Side-chain edits in a minibinder against a bacterial DUF86 domain-containing protein

The target was a bacterial DUF86 domain-containing protein: MRRRSLSDRVRLLHMRDACRRALEIAQGKDLSALSPEEEASLALVRLLEILGEAARGVSEDLKSLQPEIPWREIVATRNLLIHEYFGVDMEVVAAILEQDLPSLLERLEAILQTMDHSGP

The starting binder was: QPPFEYFKLVAIKAGAHLLIEEYVDDEEAFKAGVDDLLTEYGVHDEAERERLKAKYLAMYKEYRAEKAAQ

The predicted pose of the binder on its target:
């Protein structure tokens, strides 16, 4: 657990920080009014990419212990966000930030808190 | 409301967009890929499946027509 947990812990911290930063940027904004090329939109998209990349690196053992987190779906968001022809769908980005991301952050913090208190 | 439904929606859209580009010259492979994609992400309702299949087939045909015009 310690060696695998330490690597997973780093990945989970990256996920948490991406979620916190994205929610901070989104706070008080009308996300549906943002165009995809605005600075805030680019930052939000990049943070969702970081989230997906970190999720990809989390071990299968940890993922199996947390089946309520949509690991595969989170990883897959990266493909949508980098697809040049179809562009970024800011309505979907807004929906993730408003509806899904707060719950994901709460679960990540709980996992990290459990890892920090785990013992003997 | 179902947990994390928008991550699921994004994953389906992302997969469909990749299939459109990958199979631009093979419509039957595209259709089979969308069917597999919907099953993979747990879209089992027949009406919802038919709606999404029709949606992505329309996007595919538009993309193919635009690429043919370039």
């Amino acid at each position: 657990m310690r060696r695998r947990s330490l690597s997973d812990r780093v990945r989970l911290l990256h996920m948490r920080d991406a979620c916190r930063r994205a929610l901070e940027i989104a706070q008080g904004k009308d996300l549906s009014a943002l165009s995809p090329e605005e600075e805030a939109s680019l930052a939000l998209v990049r943070l969702l990419e970081i989230l997906g990349e970190a999720a990809r690196g989390v071990s299968e053992d940890l993922k199996s212990l947390q089946p309520e987190i949509p690991w595969r779906e989170i990883v897959a968001t990266r493909n949508l966000l980098i697809h040049e022809y179809f562009g970024v769908d800011m309505e979907v980005v807004a929906a993730i930030l408003e509806q899904d991301l707060p719950s994901l952050l709460e679960r990540l913090e709980a996992i990290l808190q459990t890892m920090d208190h785990s013992g003997p | 409301q179902p947990p994390f439904e928008y991550f699921k929606l994004v994953a389906i859209k992302a997969g469909a967009h990749l299939l459109i580009e990958e199979y631009v010259d093979d419509e039957e492979a595209f259709k089979a890929g969308v069917d597999d994609l919907l099953t993979e992400y747990g879209v089992h309702d027949e009406a919802e499946r038919e709606r999404l299949k029709a949606k992505y087939l329309a996007m595919y045909k538009e993309y193919r027509a635009e690429k043919a015009a370039q």

Every structure here, and every gain, loss or lack of change, was computed rather than measured.

In the first round, the binder's Lys8, which lay in helix 1 against the target's Glu73, was changed to Arg. The edit was predicted to be harmless. Arg kept both the contact and the positive charge. Only improvements were carried forward, so the starting binder remained the parent, the best design so far.

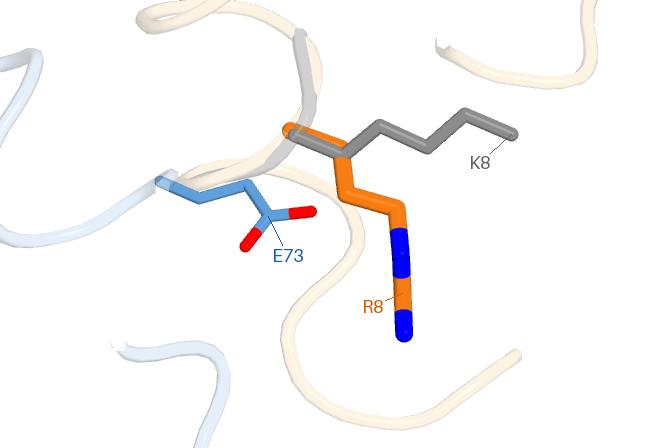
Lys8 to Arg beside the target's Glu73, with the old side chain in gray, the new one in orange and the target in blue. Dashes in these pictures mark polar contacts in a single prediction; the text goes by what most predictions agree on, which may be fewer bonds.

Round two changed Tyr41 to Phe in helix 2, where Tyr rested against the target's Arg72 and Glu73. Computed binding held steady. Phe touched the same residues, which suggested that the hydroxyl added little.

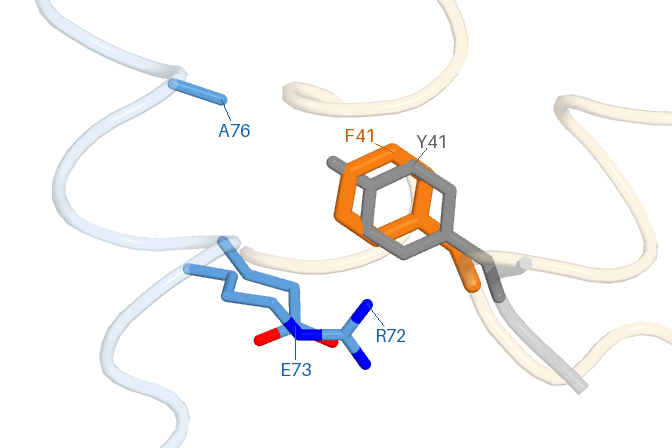
Tyr41 to Phe, with the target's Arg72, Glu73 and Ala76.

Round three combined Phe7 to Tyr with Lys13 to Ala, both in helix 1. Phe7 sat in a largely hydrophobic target pocket that included Leu51, Ile74, Ile96 and Leu104, while Lys13 formed a salt bridge with the target's Asp89. Together the edits were predicted to be harmless. Tyr stayed in the pocket, though it lost Leu51 and Leu104, and Ala gave up the bridge. Apparently a similar ring could fit, and that charge pair was dispensable.

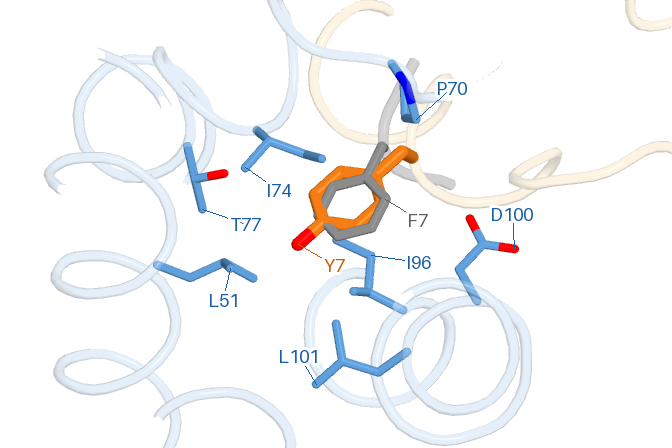
Phe7 to Tyr among target residues including Leu51, Ile74 and Ile96.

Next came Gln1 to Asn and Tyr41 to His. Gln1 had no lasting contact with the target, and Tyr41 leaned on the target's Arg72 and Glu73. There was little change in computed binding. Asn1 also stayed free, while His41 left Arg72 and hydrogen-bonded to Glu73, perhaps an even trade.

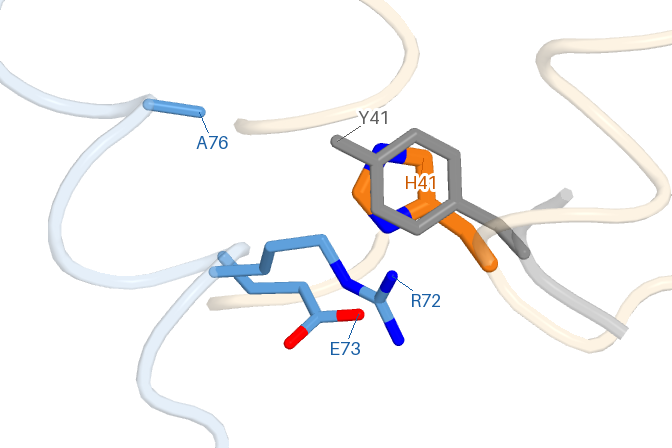
Tyr41 to His near the target's Arg72, Glu73 and Ala76.

Round five changed Glu5 to Lys in helix 1, where Glu only grazed the target's Asp100. The charge reversal was predicted to be harmless. A backbone hydrogen bond to Asp100 appeared, but the side chain's charge seemed to matter little.

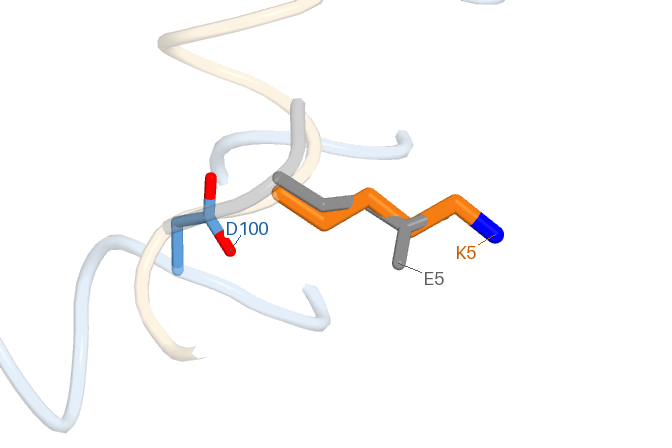
Glu5 to Lys beside the target's Asp100.

Round six paired His17 to Tyr with Leu18 to Phe, farther along helix 1. Both old residues touched the target's His83, and His17 also met its Phe86. Computed binding stayed level. Tyr17 kept both partners, Phe18 had no steady contact, and the binder's Glu66 reached the target's Tyr85. The contact made by Leu18 was probably not essential.

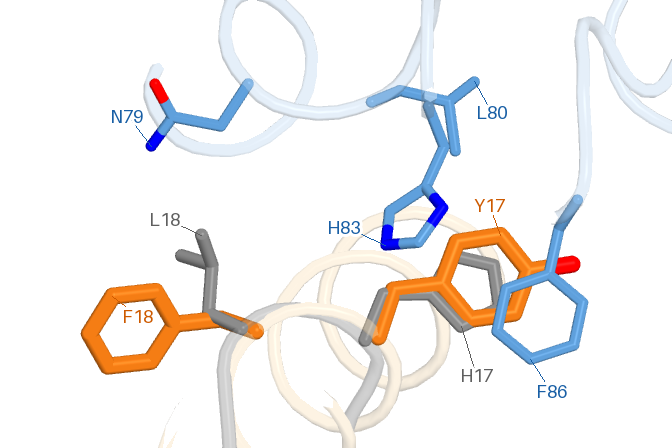
His17 to Tyr and Leu18 to Phe, with the target's Asn79, Leu80, His83 and Phe86.

Round seven changed Tyr6 to Leu. Early in helix 1, this Tyr lay across the target's Ala95, Ile96, Gln99 and Asp100, with a backbone hydrogen bond to Asp100. Computed binding went down. The binder could no longer be placed reliably, so there were no new contacts to read. Plausibly, Leu could not cover that helical surface as a broad, flat ring did.

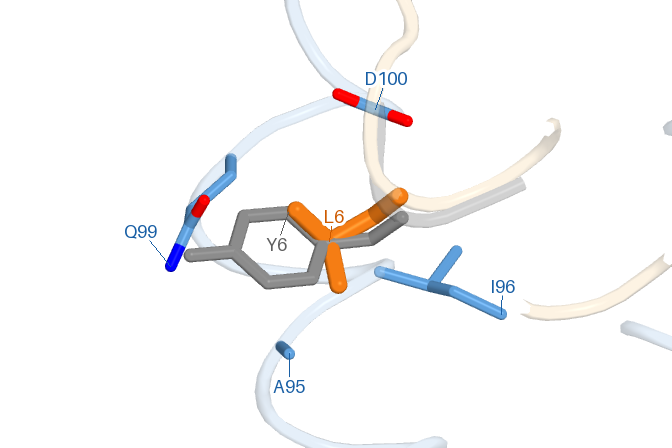
Tyr6 to Leu, with the target's Ala95, Ile96, Gln99 and Asp100.

In round eight the edit was Glu40 to Gln, in helix 2. Glu lay against the target's Arg72, making a salt bridge and a backbone hydrogen bond. Removing the charge was predicted to be harmless. Gln only brushed Arg72, so those bonds seemed to be worth little, as is common where water competes for polar groups.

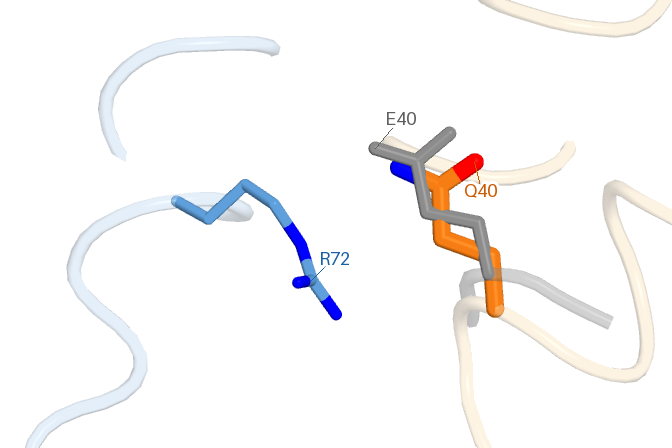
Glu40 to Gln beside the target's Arg72.

Round nine combined Lys8 to Met and Glu40 to Asp, at positions touching the target's Glu73 and Arg72, respectively. Computed binding hardly moved. Met made only glancing contact with Glu73, while Asp preserved the salt bridge and backbone hydrogen bond. Position 8 apparently did not need a positive charge.

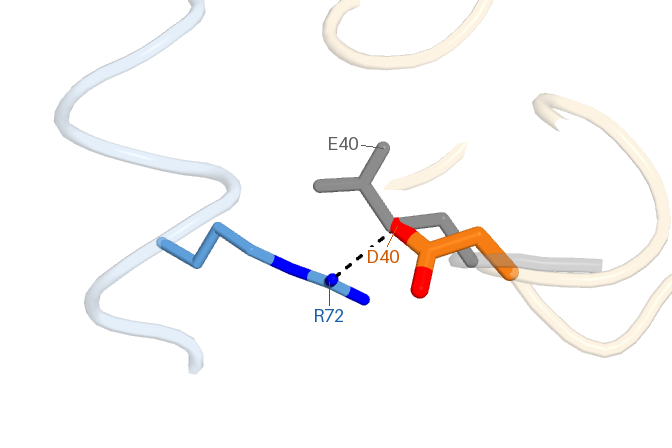
Glu40 to Asp beside the target's Arg72.

Round ten, still on the starting binder, joined His17 to Val with Glu40 to Asp. His17 rested on the target's loop residues His83 and Phe86, and Glu40 paired with its Arg72. Computed binding went up sharply, and this design became the parent. Both new residues kept those partners, while the binder's Ala14 and Glu66 gained contact with the target's Ala76 and Tyr85, respectively. Compact, hydrophobic Val may have suited the loop's rings better than His did. Asp40 had brought no gain alongside Met8, which hinted at Val17, but neither edit was tested alone.

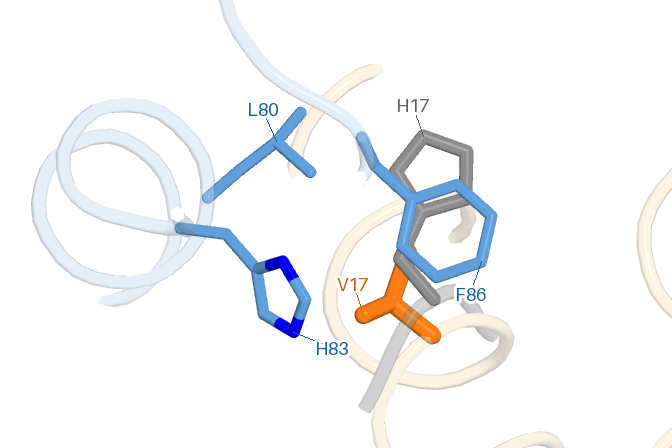
His17 to Val, with the target's Leu80, His83 and Phe86.

Round eleven changed Glu5 to Tyr, at the position that skimmed the target's Asp100. Against the new parent, this was predicted to be harmless. The ring scarcely reached Asp100 either, consistent with a side chain at the margin of the interface.

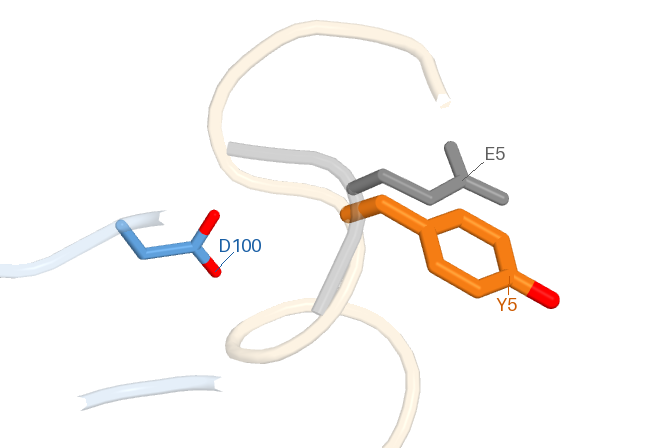
Glu5 to Tyr near the target's Asp100.

Round twelve changed Met59 to Trp in helix 3, where Met touched the target's Phe86. The edit was predicted to be harmful. Trp still touched Phe86, so the contacts did not explain the loss. A rigid, bulky ring may simply have fitted less well than flexible Met.

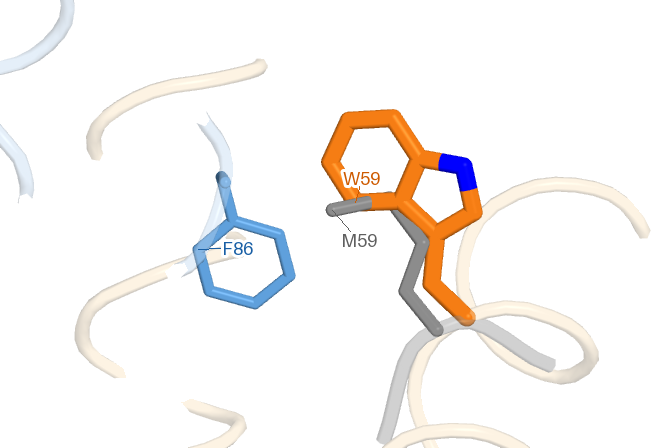
Met59 to Trp beside the target's Phe86.

Round thirteen changed Phe7 to Trp, in the target pocket lined by Leu51, Pro70, Ile74, Ile96, Leu101 and Leu104. Computed binding went down steeply. Trp kept most of that lining, losing Pro70 and adding the target's Glu73 and Thr77, while the binder's Val10 lost the target's Leu80. Since Tyr had been tolerated, the likely trouble was size, with the larger ring disturbing how helix 1 sat.

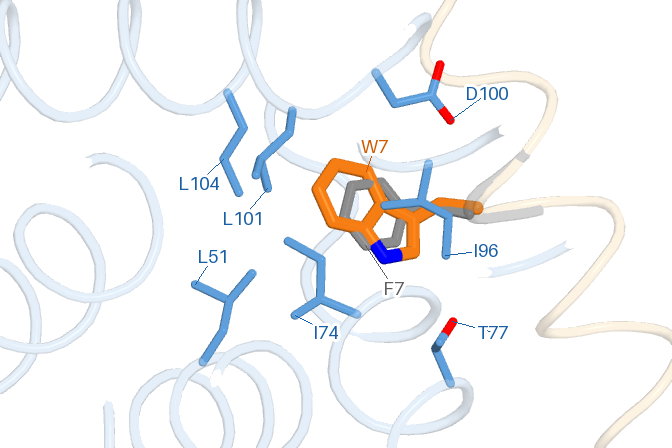
Phe7 to Trp among target residues including Leu51, Ile74, Thr77 and Leu104.

Round fourteen combined Phe4 to Arg with Glu62 to Met. Phe4, in the binder's opening loop, nestled against the target's Pro70, Asp100, Ser103, Leu104 and Arg107, while Glu62 in helix 3 grazed its Tyr85. The pair was predicted to be very harmful. Of the old partners Arg4 kept only Pro70, and it hydrogen-bonded to the target's backbone at Pro67. Met62 made a backbone hydrogen bond with Tyr85. Lost aromatic packing was a plausible cause, though this round could not separate the edits.

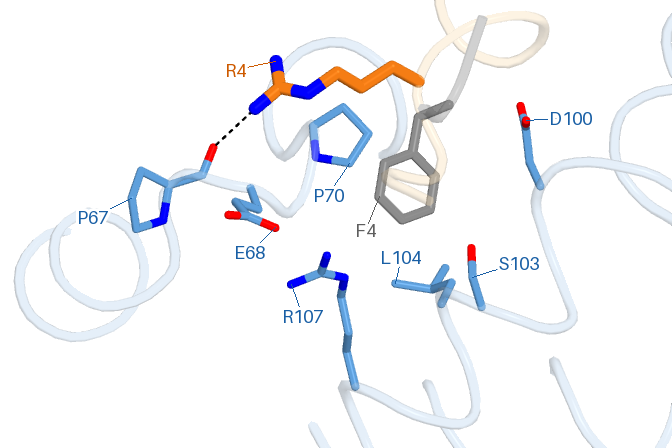
Phe4 to Arg, with target residues including Pro67, Pro70, Ser103 and Leu104.

Round fifteen made Phe4 to Gly and Phe7 to Leu, replacing rings that shared the target's Pro70, Asp100 and Leu104. Computed binding went down a long way. Gly4 was left with faint contacts, and Leu7 held only the target's Ile74, Ile96 and Asp100. The smaller residues probably left the hydrophobic surface underfilled, though each one's share was unknown.

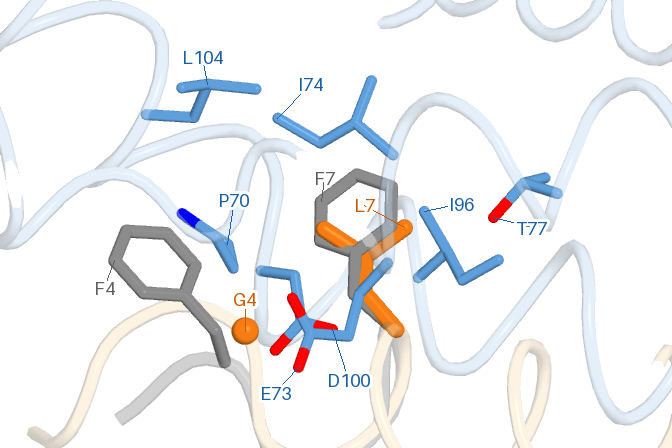
Phe4 to Gly and Phe7 to Leu, with target residues including Pro70, Ile74, Ile96 and Leu104.

Round sixteen changed Ala14 to Tyr, midway along helix 1, where Ala touched the target's Ala76. This was predicted to be helpful, and Tyr14 joined Val17 and Asp40 in the parent. The ring kept Ala76 and extended to the target's Asn79 and Leu80, probably covering surface that a methyl group could not reach. The binder's Phe7 also gained the target's Glu73 and Thr77 and lost its Leu51.

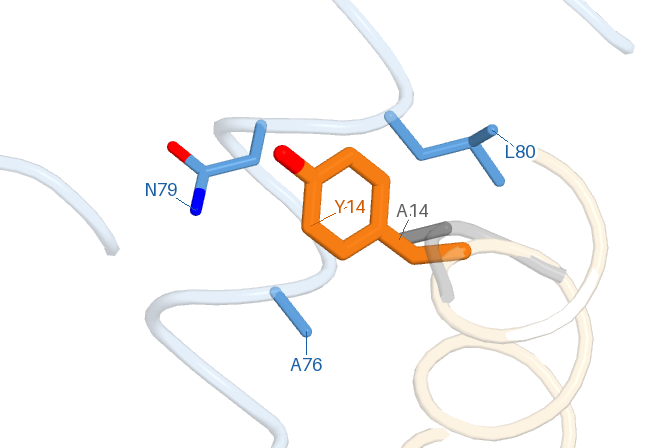
Ala14 to Tyr, with the target's Ala76, Asn79 and Leu80.

Round seventeen changed Phe7 to Glu, where the ring sat among the target's Ile74, Ile96, Leu101 and Leu104. The edit was predicted to be severely harmful. No dependable bound arrangement emerged. Burying a negative charge among hydrophobic side chains, close to the target's Asp100, would likely have been costly.

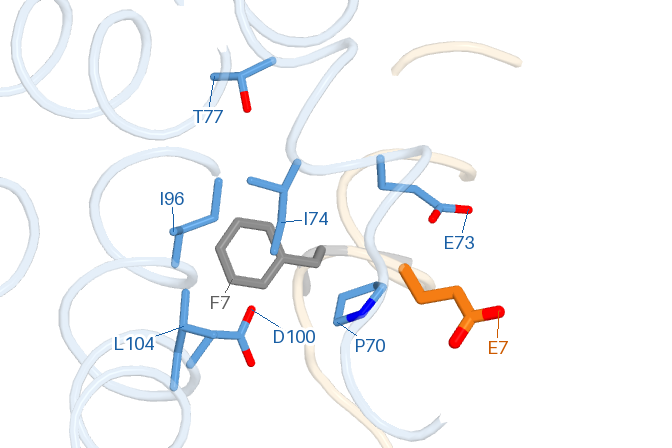
Phe7 to Glu, with target residues including Ile74, Ile96, Asp100 and Leu104.

Round eighteen made Phe4 to Arg alone. In this parent, Phe4 touched the target's Pro70, Asp100, Ser103 and Leu104. Computed binding went down sharply. Arg kept Pro70 and hydrogen-bonded to the target's backbone at Pro67 and Glu68, while the binder's Pro3 took up the vacated contacts. This edit was thus enough for a large loss, and neither the polar bonds nor Pro3 seemed able to replace the ring.

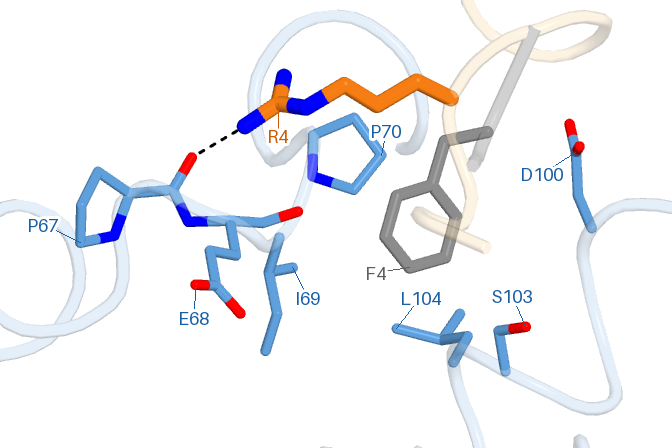
Phe4 to Arg, with target residues including Pro67, Glu68, Pro70 and Leu104.

Round nineteen changed Val10 to Ala in helix 1, where Val touched the target's Thr77, Leu80 and Val92. Computed binding went up, and the edit was kept. Ala touched only Thr77. The binder's Phe7 regained the target's Leu51 and left its Glu73, while the binder's Tyr14 lost the target's Ala76. The contacts alone did not explain the gain, but Ala favors helices more than Val does, and its smaller size may have let Phe7 settle deeper.

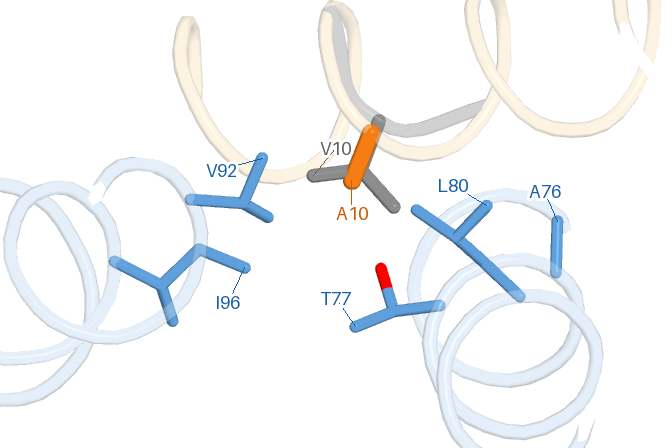
Val10 to Ala, with target residues including Thr77, Leu80 and Val92.

That design was the best overall, with predicted binding far above the start and a confidently modelled interface. It carried Val10 to Ala, Ala14 to Tyr, His17 to Val and Glu40 to Asp.

Its sequence was: QPPFEYFKLAAIKYGAVLLIEEYVDDEEAFKAGVDDLLTDYGVHDEAERERLKAKYLAMYKEYRAEKAAQ

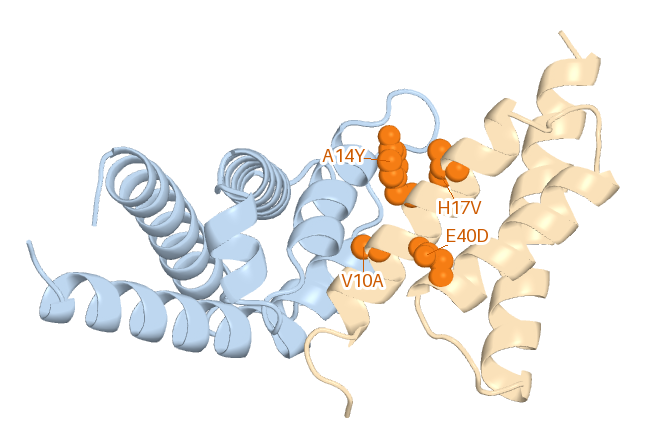
The whole final complex, with the target in pale blue, the binder in pale orange and side chains that differ from the start as orange spheres.

So what did this target want from a binder? Above all, the predictions favored aromatic rings at binder positions 4, 6 and 7, gathered around the target's Asp100 and its hydrophobic neighbors. Position 7 called for a ring about the size of Phe. Along helix 1 they favored a small Ala10 and a broad Tyr14, followed by a compact Val17 against the target's His83 and Phe86, although that last gain was seen only together with Asp40.

Binder positions 5, 8, 40 and 41 tolerated substitution, and the salt bridges that were removed seemed to count for little. The predictions argued against Arg at position 4, Leu at 6, Trp or Glu at 7, Trp at 59, and shrinking positions 4 and 7 together. Overall, they favored side chains sized to fit the target's hydrophobic surface.